The nanobody covered a largely helical patch on a helicase-associated domain-containing protein from Streptomyces, a surface where leucines and alanines lie beside polar side chains and a short loop.

Target sequence: MKGSGPFLRGLAALQQYAQREGHVRVPRQWTEHLPTASTGAAGAAEGGGDVSAVRLGVWLSNTRQRRENLTGEQRQALAALGVDWAA

Starting nanobody: QVQLQESGGGLVQAGGSLRLSCATSTHIYSVPATAWFRQAPGKEREFVAVLYNFTGHTDYANSVKNRFTISRDNAKNTVYLQMNSLKPEDTAVYYCAAGRRYRSKNVRDSIDNWGQGTQVTVSS

Predicted starting complex, target first:
């Protein structure tokens, strides 16, 4: 899929939200946490950058605002998850 | 229109293994979930396994947990069902299934495309 890892990470967060909530009406300030693989606690502590966290509400809003820049595949993926404006 | 084509069915003795393949006509990311269902003679089509394409999350019917594994190869637009420790009760036509649009938490409610099916027969 054209558009790199950040877009795919957004899609994963959105799919997780939709599976849990049954819809994709994501609050603007919502942060979704993706599962991380077990660390086994090599002593790693999370710093200020939690790579498992996605600011999903902002991400979805920004994606809508810039929707003319989406590829056909990206638009289809959003529509498939129930995003109405992507249809 | 997503087209789904199953392959890999056949006859196998109990305890044996088979791998089913489901090739899709489009990029797998156009489909939020791909699932396997099966139907034994005289029974309703039942859920076997699902792969959620963006999260990578999988889920299985209790009757096949720890014996079956669903996976995919994105380069080939293909989803697999690895079936190990097969039992005569697993005898059925196996269907690949996909939903082009998410409709609910229930996988079956989101399915709008089915393959033609592939026969798996497990002899005792």
């Amino acid at each position: 899929m054209k558009g790199s890892g950040p877009f795919l990470r957004g899609l994963a967060a959105l799919q997780q939200y939709a599976q849990r909530e049954g819809h994709v009406r994501v609050p603007r300030q919502w942060t979704e946490h993706l599962p991380t693989a077990s660390t086994g606690a090599a002593g790693a502590a999370e710093g200020g950058g939690d790579v498992s966290a996605v600011r999903l509400g902002v991400w979805l809003s920004n994606t809508r605002q810039r929707r003319e820049n989406l590829t056909g595949e990206q638009r289809q993926a959003l529509a498939a998850l129930g995003v109405d404006w992507a249809a | 229109q997503v087209q789904l084509q199953e392959s890999g069915g056949g006859l196998v003795q109990a305890g044996g293994s088979l791998r089913l393949s489901c090739a899709t006509s489009t990029h797998i990311y156009s489909v939020p979930a791909t699932a396997w269902f099966r139907q034994a003679p005289g029974k309703e089509r039942e859920f076997v396994a699902v792969l959620y394409n963006f999260t990578g999350h999988t889920d299985y019917a209790n009757s096949v947990k720890n014996r079956f594994t669903i996976s995919r190869d994105n380069a080939k637009n293909t989803v697999y069902l690895q079936m190990n420790s097969l039992k005569p009760e697993d005898t059925a036509v196996y269907y690949c299934a996909a939903g082009r649009r998410y409709r609910s938490k229930n996988v079956r409610d989101s399915i709008d495309n089915w393959g033609q099916g592939t026969q798996v027969t497990v002899s005792s």

Residues are numbered sequentially along each chain, not by an antibody scheme. All structures and binding outcomes described here were computed, and none was measured.

At the start, the binder's CDR1 touched target Met1, Gln15, Glu73 and Ala80. CDR2 lay across target Leu11, Ala12, Gln15, Gln16, Gln19, Ala77 and Leu81, while CDR3 reached target Ala18, Arg20, Ala80 and Leu81. All swaps were in the binder, and each mutant was built on and compared with the current lead, initially the starting design.

Swapping Tyr102 to Phe and Lys105 to Arg in CDR3 was predicted to stabilize the complex. Tyr102 had packed against target Ala18 and Leu81 and shared a backbone hydrogen bond with Ala80, whereas Phe102 met Ala18 and Gln19. Arg105 lacked the lysine's bond to the target Arg20 backbone. These contacts did not explain the gain, but both swaps were kept.

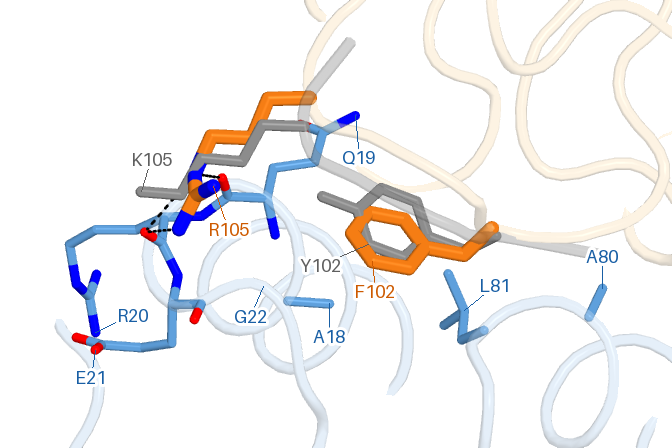
Tyr102 to Phe and Lys105 to Arg near target Ala18, Arg20 and Leu81, with old side chains gray, new ones orange and target residues blue. Each close-up shows one of several predicted models, with close polar atoms joined by dashes; the discussion ignores those that don't recur across predictions.

With Phe54 to Met in CDR2, the modelled interface improved greatly. Like phenylalanine, methionine packed against target Leu11, Gln15, Ala77 and Leu81 and bonded to Gln15 through its backbone. The binder shifted, parting its His27 from target Glu73 and its Pro32 from target Leu81. A flexible nonpolar chain may have allowed a better seating, and this mutant became the current lead.

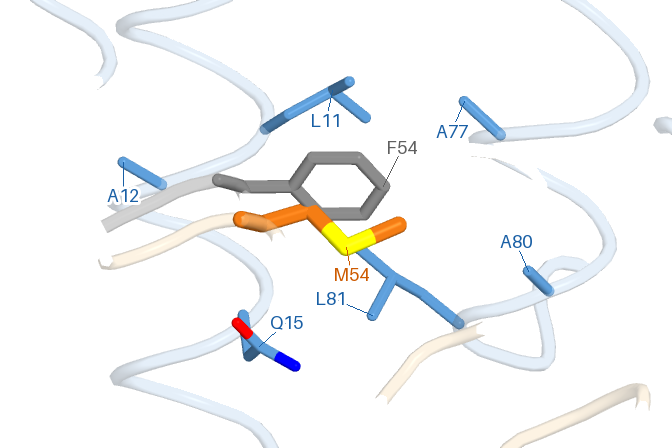
Phe54 to Met among target Leu11, Gln15, Ala77 and Leu81.

The combination of Gly56 to Thr, Arg101 to Ser and Phe102 to Met scored far below the current lead. In that lead, Phe102 lay against target Ala18, Gly22 and Leu81 and made the backbone bond with Ala80; Met102 only grazed Ala18 and Gln19. Ser101 bonded to target Gln15, Thr56 made no lasting contact, and the binder moved, costing Arg105 a bond to target Arg20. Loosening of CDR3 was a plausible cause.

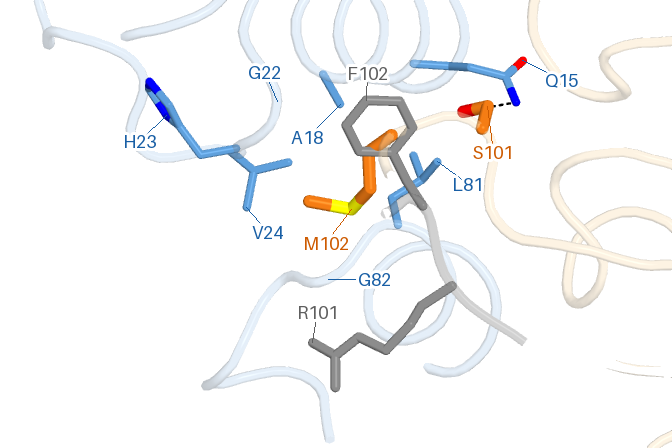
Phe102 to Met and Arg101 to Ser near target Gln15, Ala18 and Leu81, with the old binder superposed on the new pose.

Three CDR2 swaps, Asn53 to Ile, Met54 to Tyr and Thr55 to Ala, were together predicted to be advantageous. Position 53 remained at the fringe of target Gln15. Tyr54 kept the methionine's contacts except target Ala77, and Ala55 gave up target Ala12 but held Gln15 and Gln16. Binder Tyr52 gained packing on target Gln15, Arg105 reached target Gly22, and His27 bonded to the target Met1 backbone. No single swap could be credited, and all were carried forward.

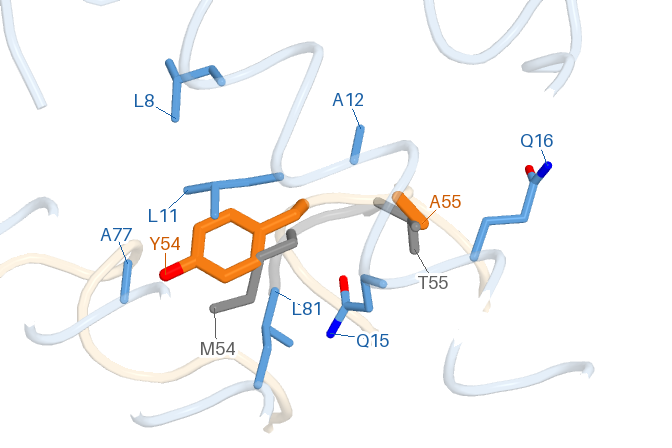
Met54 to Tyr and Thr55 to Ala beside target Leu11, Ala12, Gln15 and Leu81.

Changing Tyr29 to His, Tyr52 to Asp and Tyr54 to Arg was predicted to be severely damaging. The tyrosines had covered target Met1, Leu8, Leu11, Gln15, Gln19 and Leu81, and the mutant could not be placed reliably on the target. Bringing charges to a partly nonpolar surface probably contributed, since charged groups are costly to strip of water.

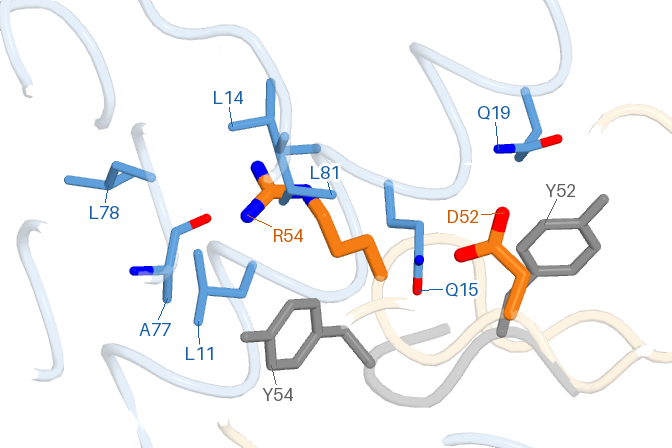
Tyr54 to Arg and Tyr52 to Asp near target Leu11, Gln19 and Leu81, with the mutant superposed on the earlier pose.

Arg101 to Gly, in CDR3, was predicted to destabilize the complex. The arginine had hydrogen-bonded to the backbone of target Ala79, while glycine made no stable contact. Neighbouring Phe102 also lost target Gly22 and its bond with Ala80, suggesting that the arginine helped position the loop.

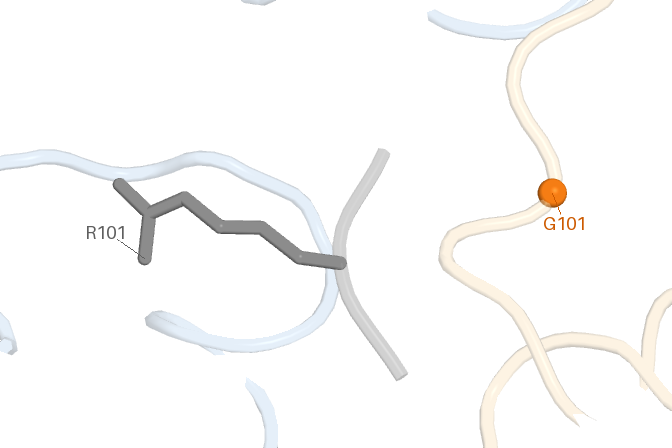
Arg101 to Gly, with the old binder superposed on the new pose and no target residue near enough to draw.

Arg101 to Met scored below the current lead. The bond to target Ala79 disappeared, and Phe102 lost target Ala80 and Leu81, although Tyr54 and Arg100 gained some packing. Methionine offers length without a hydrogen-bond donor, so the arginine's polar tip appeared to matter.

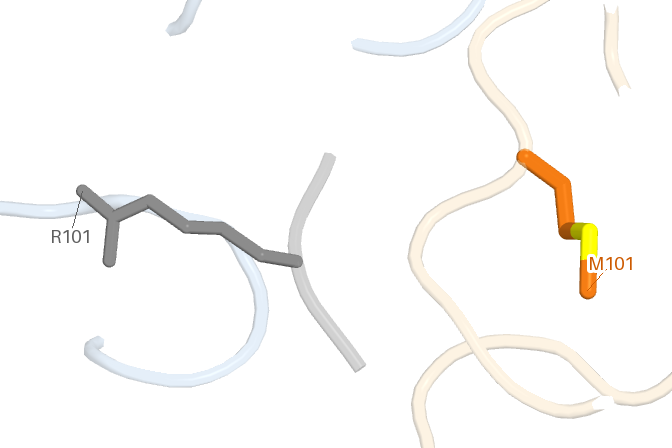
Arg101 to Met, with the old binder overlaid on the new pose and no target residue within drawing range.

When Arg105 was swapped to Met, the modelled interface deteriorated sharply. Arginine had packed against target Gln19 and Gly22 and bonded to the Arg20 backbone at the helix end, where exposed carbonyls suit a donor. Methionine merely rested on target Gln19 and Arg20, and Phe102 lost target Gly22. The missing bond and the disturbed neighbour may both have contributed.

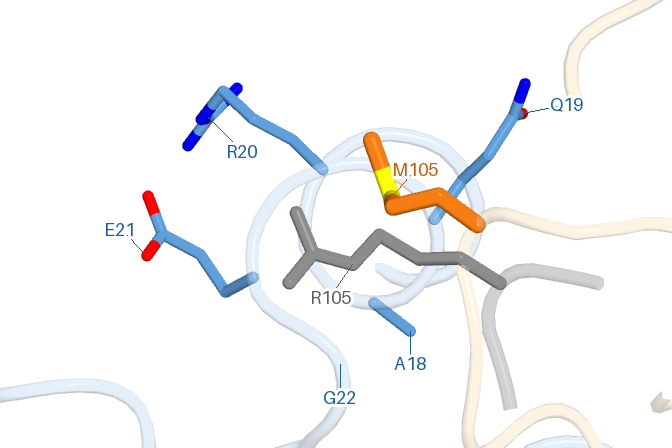
Arg105 to Met beside target Gln19, Arg20 and Gly22.

Phe102 to Leu with Arg105 to Lys was predicted to destabilize the complex strongly. Leu102 touched target His23 and Leu81 but lacked the ring's contacts with Ala18 and Gly22 and the bond with Ala80. Lys105 only brushed target Gln19 and Arg20. Both CDR3 contact points thus loosened, and their effects could not be separated.

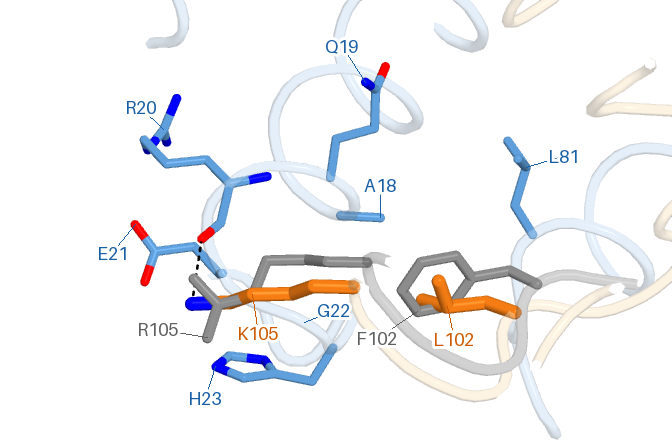
Phe102 to Leu and Arg105 to Lys along target Ala18 to His23 and Leu81.

In CDR1, Pro32 to Val scored above the current lead and replaced it. Valine preserved the backbone bond to target Gln15 and the packing on Ala80, and added Leu81. Binder Tyr54 gained target Leu8, while His27 lost its bond to target Met1. The branched side chain probably fitted this nonpolar spot more fully.

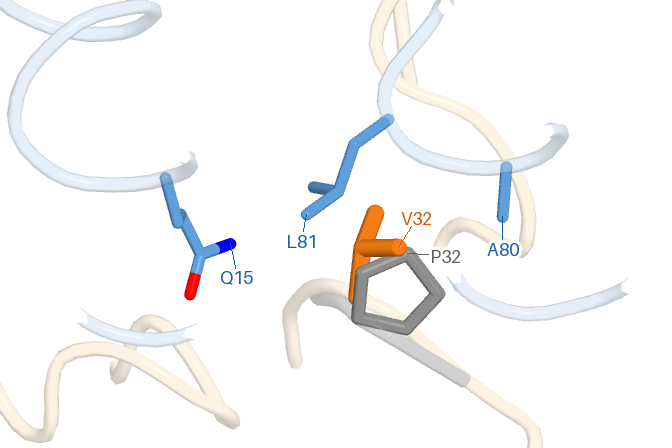
Pro32 to Val beside target Gln15, Ala80 and Leu81.

Val32 to Leu was predicted to be tolerated, with no clear gain, so valine stayed. Leucine made the same contacts with target Gln15, Ala80 and Leu81, while Tyr54 lost target Leu81. The extra bulk may simply have redistributed the packing.

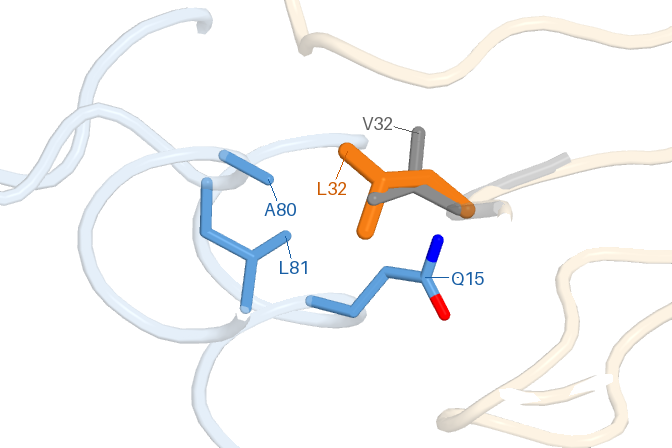
Val32 to Leu against target Gln15, Ala80 and Leu81.

The mutant carrying Tyr54 to Phe, Ala55 to Thr and Arg105 to Lys scored level with the current lead and was not adopted. Phe54 lost target Leu8, whereas Thr55 added target Ala12 and Gln16. Lys105 retained the arginine's bonds to target Gln19 and Arg20. Binder Tyr52 lost its bond to target Gln19 and His27 gained one to target Glu73, so gains and losses may have cancelled.

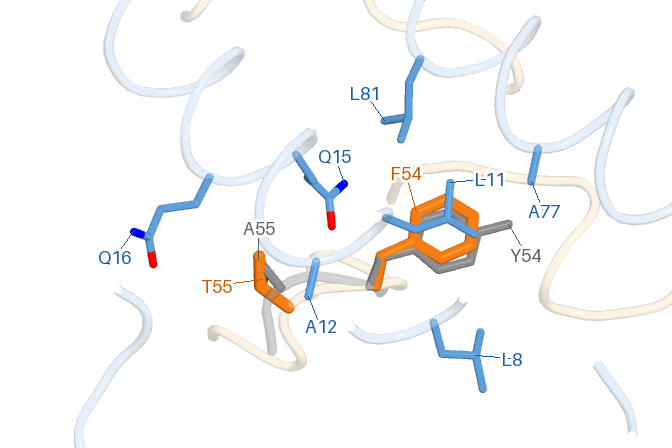
Tyr54 to Phe and Ala55 to Thr near target Leu8, Ala12, Gln15 and Gln16.

Tyr29 to Met with Arg105 to Thr left the modelled interface about as favorable, and the current lead stood. Met29 only skimmed target Leu8, where tyrosine had packed. Thr105 touched target Gln19 without the arginine's hydrogen bonds, and Phe102 also gained that residue. The contacts did not explain the neutral result, which suggested that a positive charge at 105 was not indispensable.

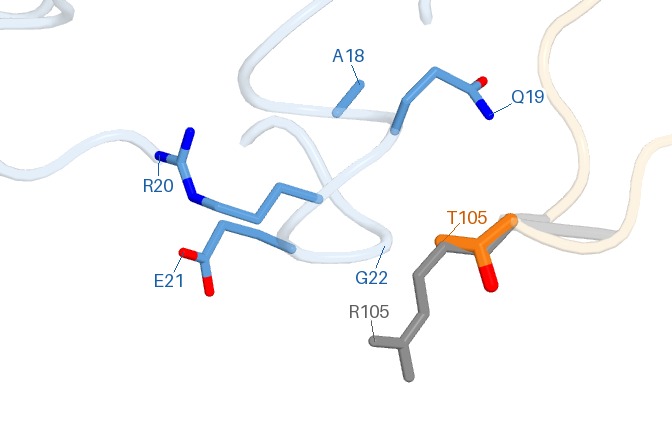
Arg105 to Thr beside target Gln19, Arg20 and Gly22.

Together, Tyr52 to Asn, Arg100 to Thr and Phe102 to Leu were predicted to be damaging. Asn52 bonded to target Gln15 and Gln19 but lost the ring's packing on Gln19, and position 100 stayed peripheral. Leu102 held target Ala80 and Leu81 but exchanged Ala18 and Gly22 for Gln19. New contacts, including binder His57 with target Gln16, apparently did not make up for the lost rings.

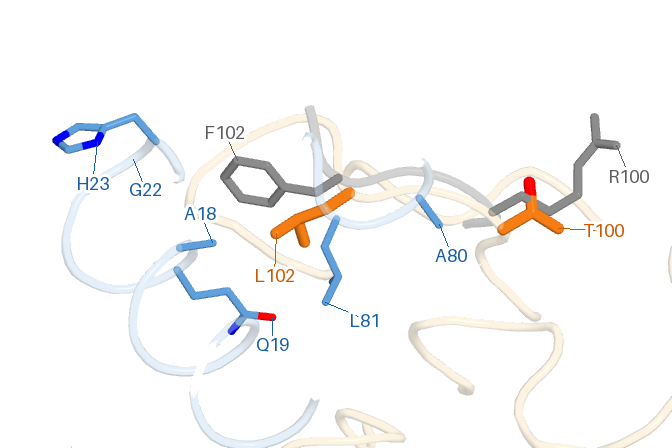
Phe102 to Leu and Arg100 to Thr, with target Ala18, Gln19, Gly22 and Leu81.

Arg100 to Leu was predicted to be neutral and was not retained. Both side chains had only marginal contact with target Ala80, consistent with a minor role for this CDR3 position.

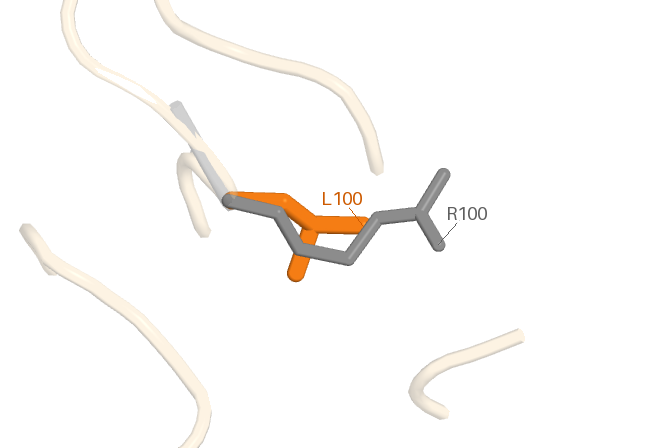
Arg100 to Leu, with no target residue close enough to draw.

With Tyr29 to Val, Arg100 to Phe and Arg105 to Asp, the modelled interface deteriorated greatly. Val29 left target Leu8 for Glu73 and Gln76, Phe100 remained peripheral, and Asp105 made no persistent contact. A carboxylate cannot donate to backbone carbonyls and may have been repelled near target Glu21, although this swap was not tested alone.

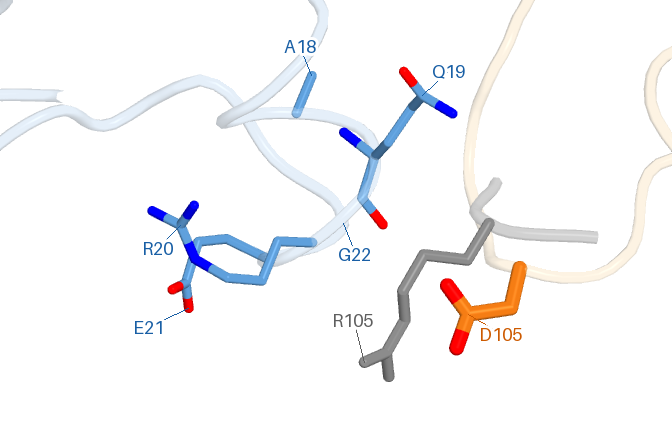
Arg105 to Asp near target Gln19, Arg20 and Glu21.

Ile53 to Val, in CDR2, scored about the same as the current lead, which was kept. Either residue only grazed target Gln15, so losing a carbon probably changed little.

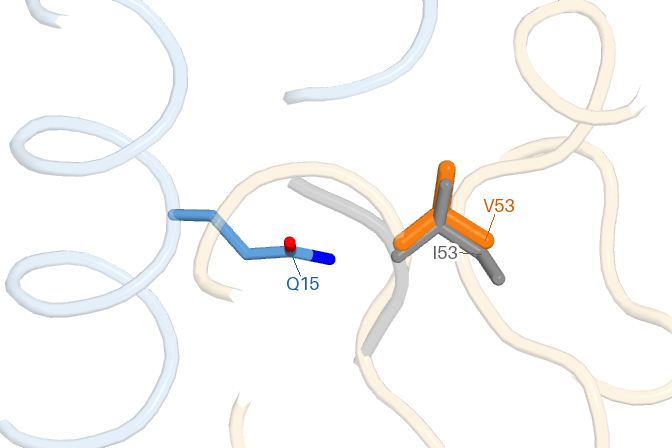
Ile53 to Val near target Gln15.

Pairing Val32 to Met with Tyr54 to Ile was predicted to be highly damaging. Both backbone bonds to target Gln15 survived, but Met32 lost target Leu81, and Ile54 packed only against target Leu11 and Leu81, giving up Leu8, Gln15 and Ala77. The short, branched isoleucine may have lacked the reach of methionine or a ring.

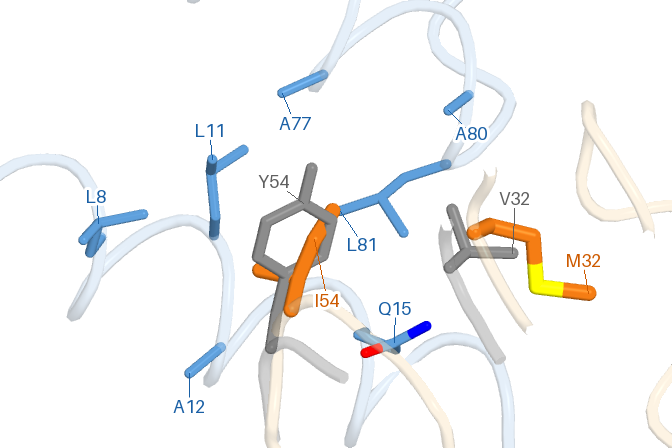
Tyr54 to Ile and Val32 to Met among target Leu8, Leu11, Ala77 and Leu81.

Phe102 to Asn scored below the current lead. Asparagine kept target Leu81 and the backbone bond with Ala80 and added a bond to Gln19, but lost Ala18 and Gly22. Ring packing appeared to be worth more here than the new polar contact.

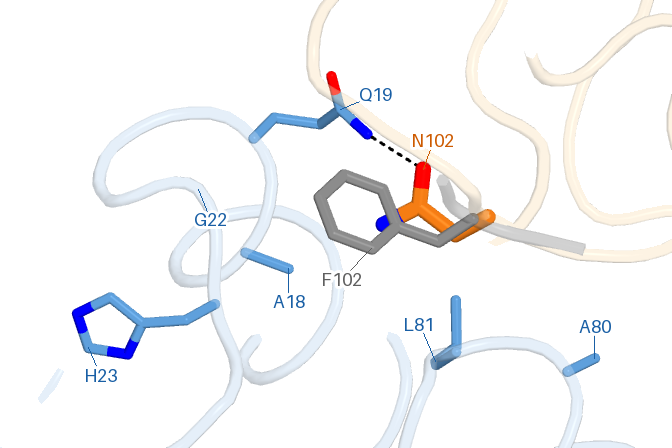
Phe102 to Asn near target Ala18, Gln19, Gly22 and Leu81.

The best design overall was the Pro32 to Val mutant, which also carried Ile53, Tyr54, Ala55, Phe102 and Arg105. It scored far above the starting nanobody, and its interface was predicted with confidence.

Final nanobody: QVQLQESGGGLVQAGGSLRLSCATSTHIYSVVATAWFRQAPGKEREFVAVLYIYAGHTDYANSVKNRFTISRDNAKNTVYLQMNSLKPEDTAVYYCAAGRRFRSRNVRDSIDNWGQGTQVTVSS

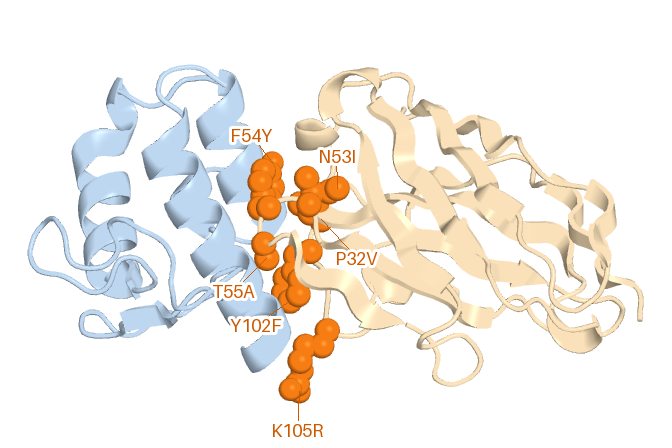
The final complex, with the target pale blue, the binder pale orange and side chains differing from the start as orange spheres.

The predictions favored a binder that bonded to target Gln15 through the backbone at positions 32, 54 and 55 and covered the nonpolar surface around target Leu11, Ala80 and Leu81. Valine or leucine suited position 32, and methionine or an aromatic ring suited 54, with tyrosines at 29 and 52 flanking them on target Leu8 and Gln19. In CDR3, they favored arginine at 101, phenylalanine at 102 against target Ala18, Gly22 and Leu81, and arginine at 105 facing the target Arg20 backbone, though lysine and threonine were tolerated there in some combinations. Positions 53 and 100 accepted the nonpolar swaps tried singly. The predictions argued against removing the ring at 102, glycine or methionine at 101, and methionine at 105. On the weaker evidence of combined swaps, they also disfavored charges at 52 and 54, isoleucine at 54 and aspartate at 105.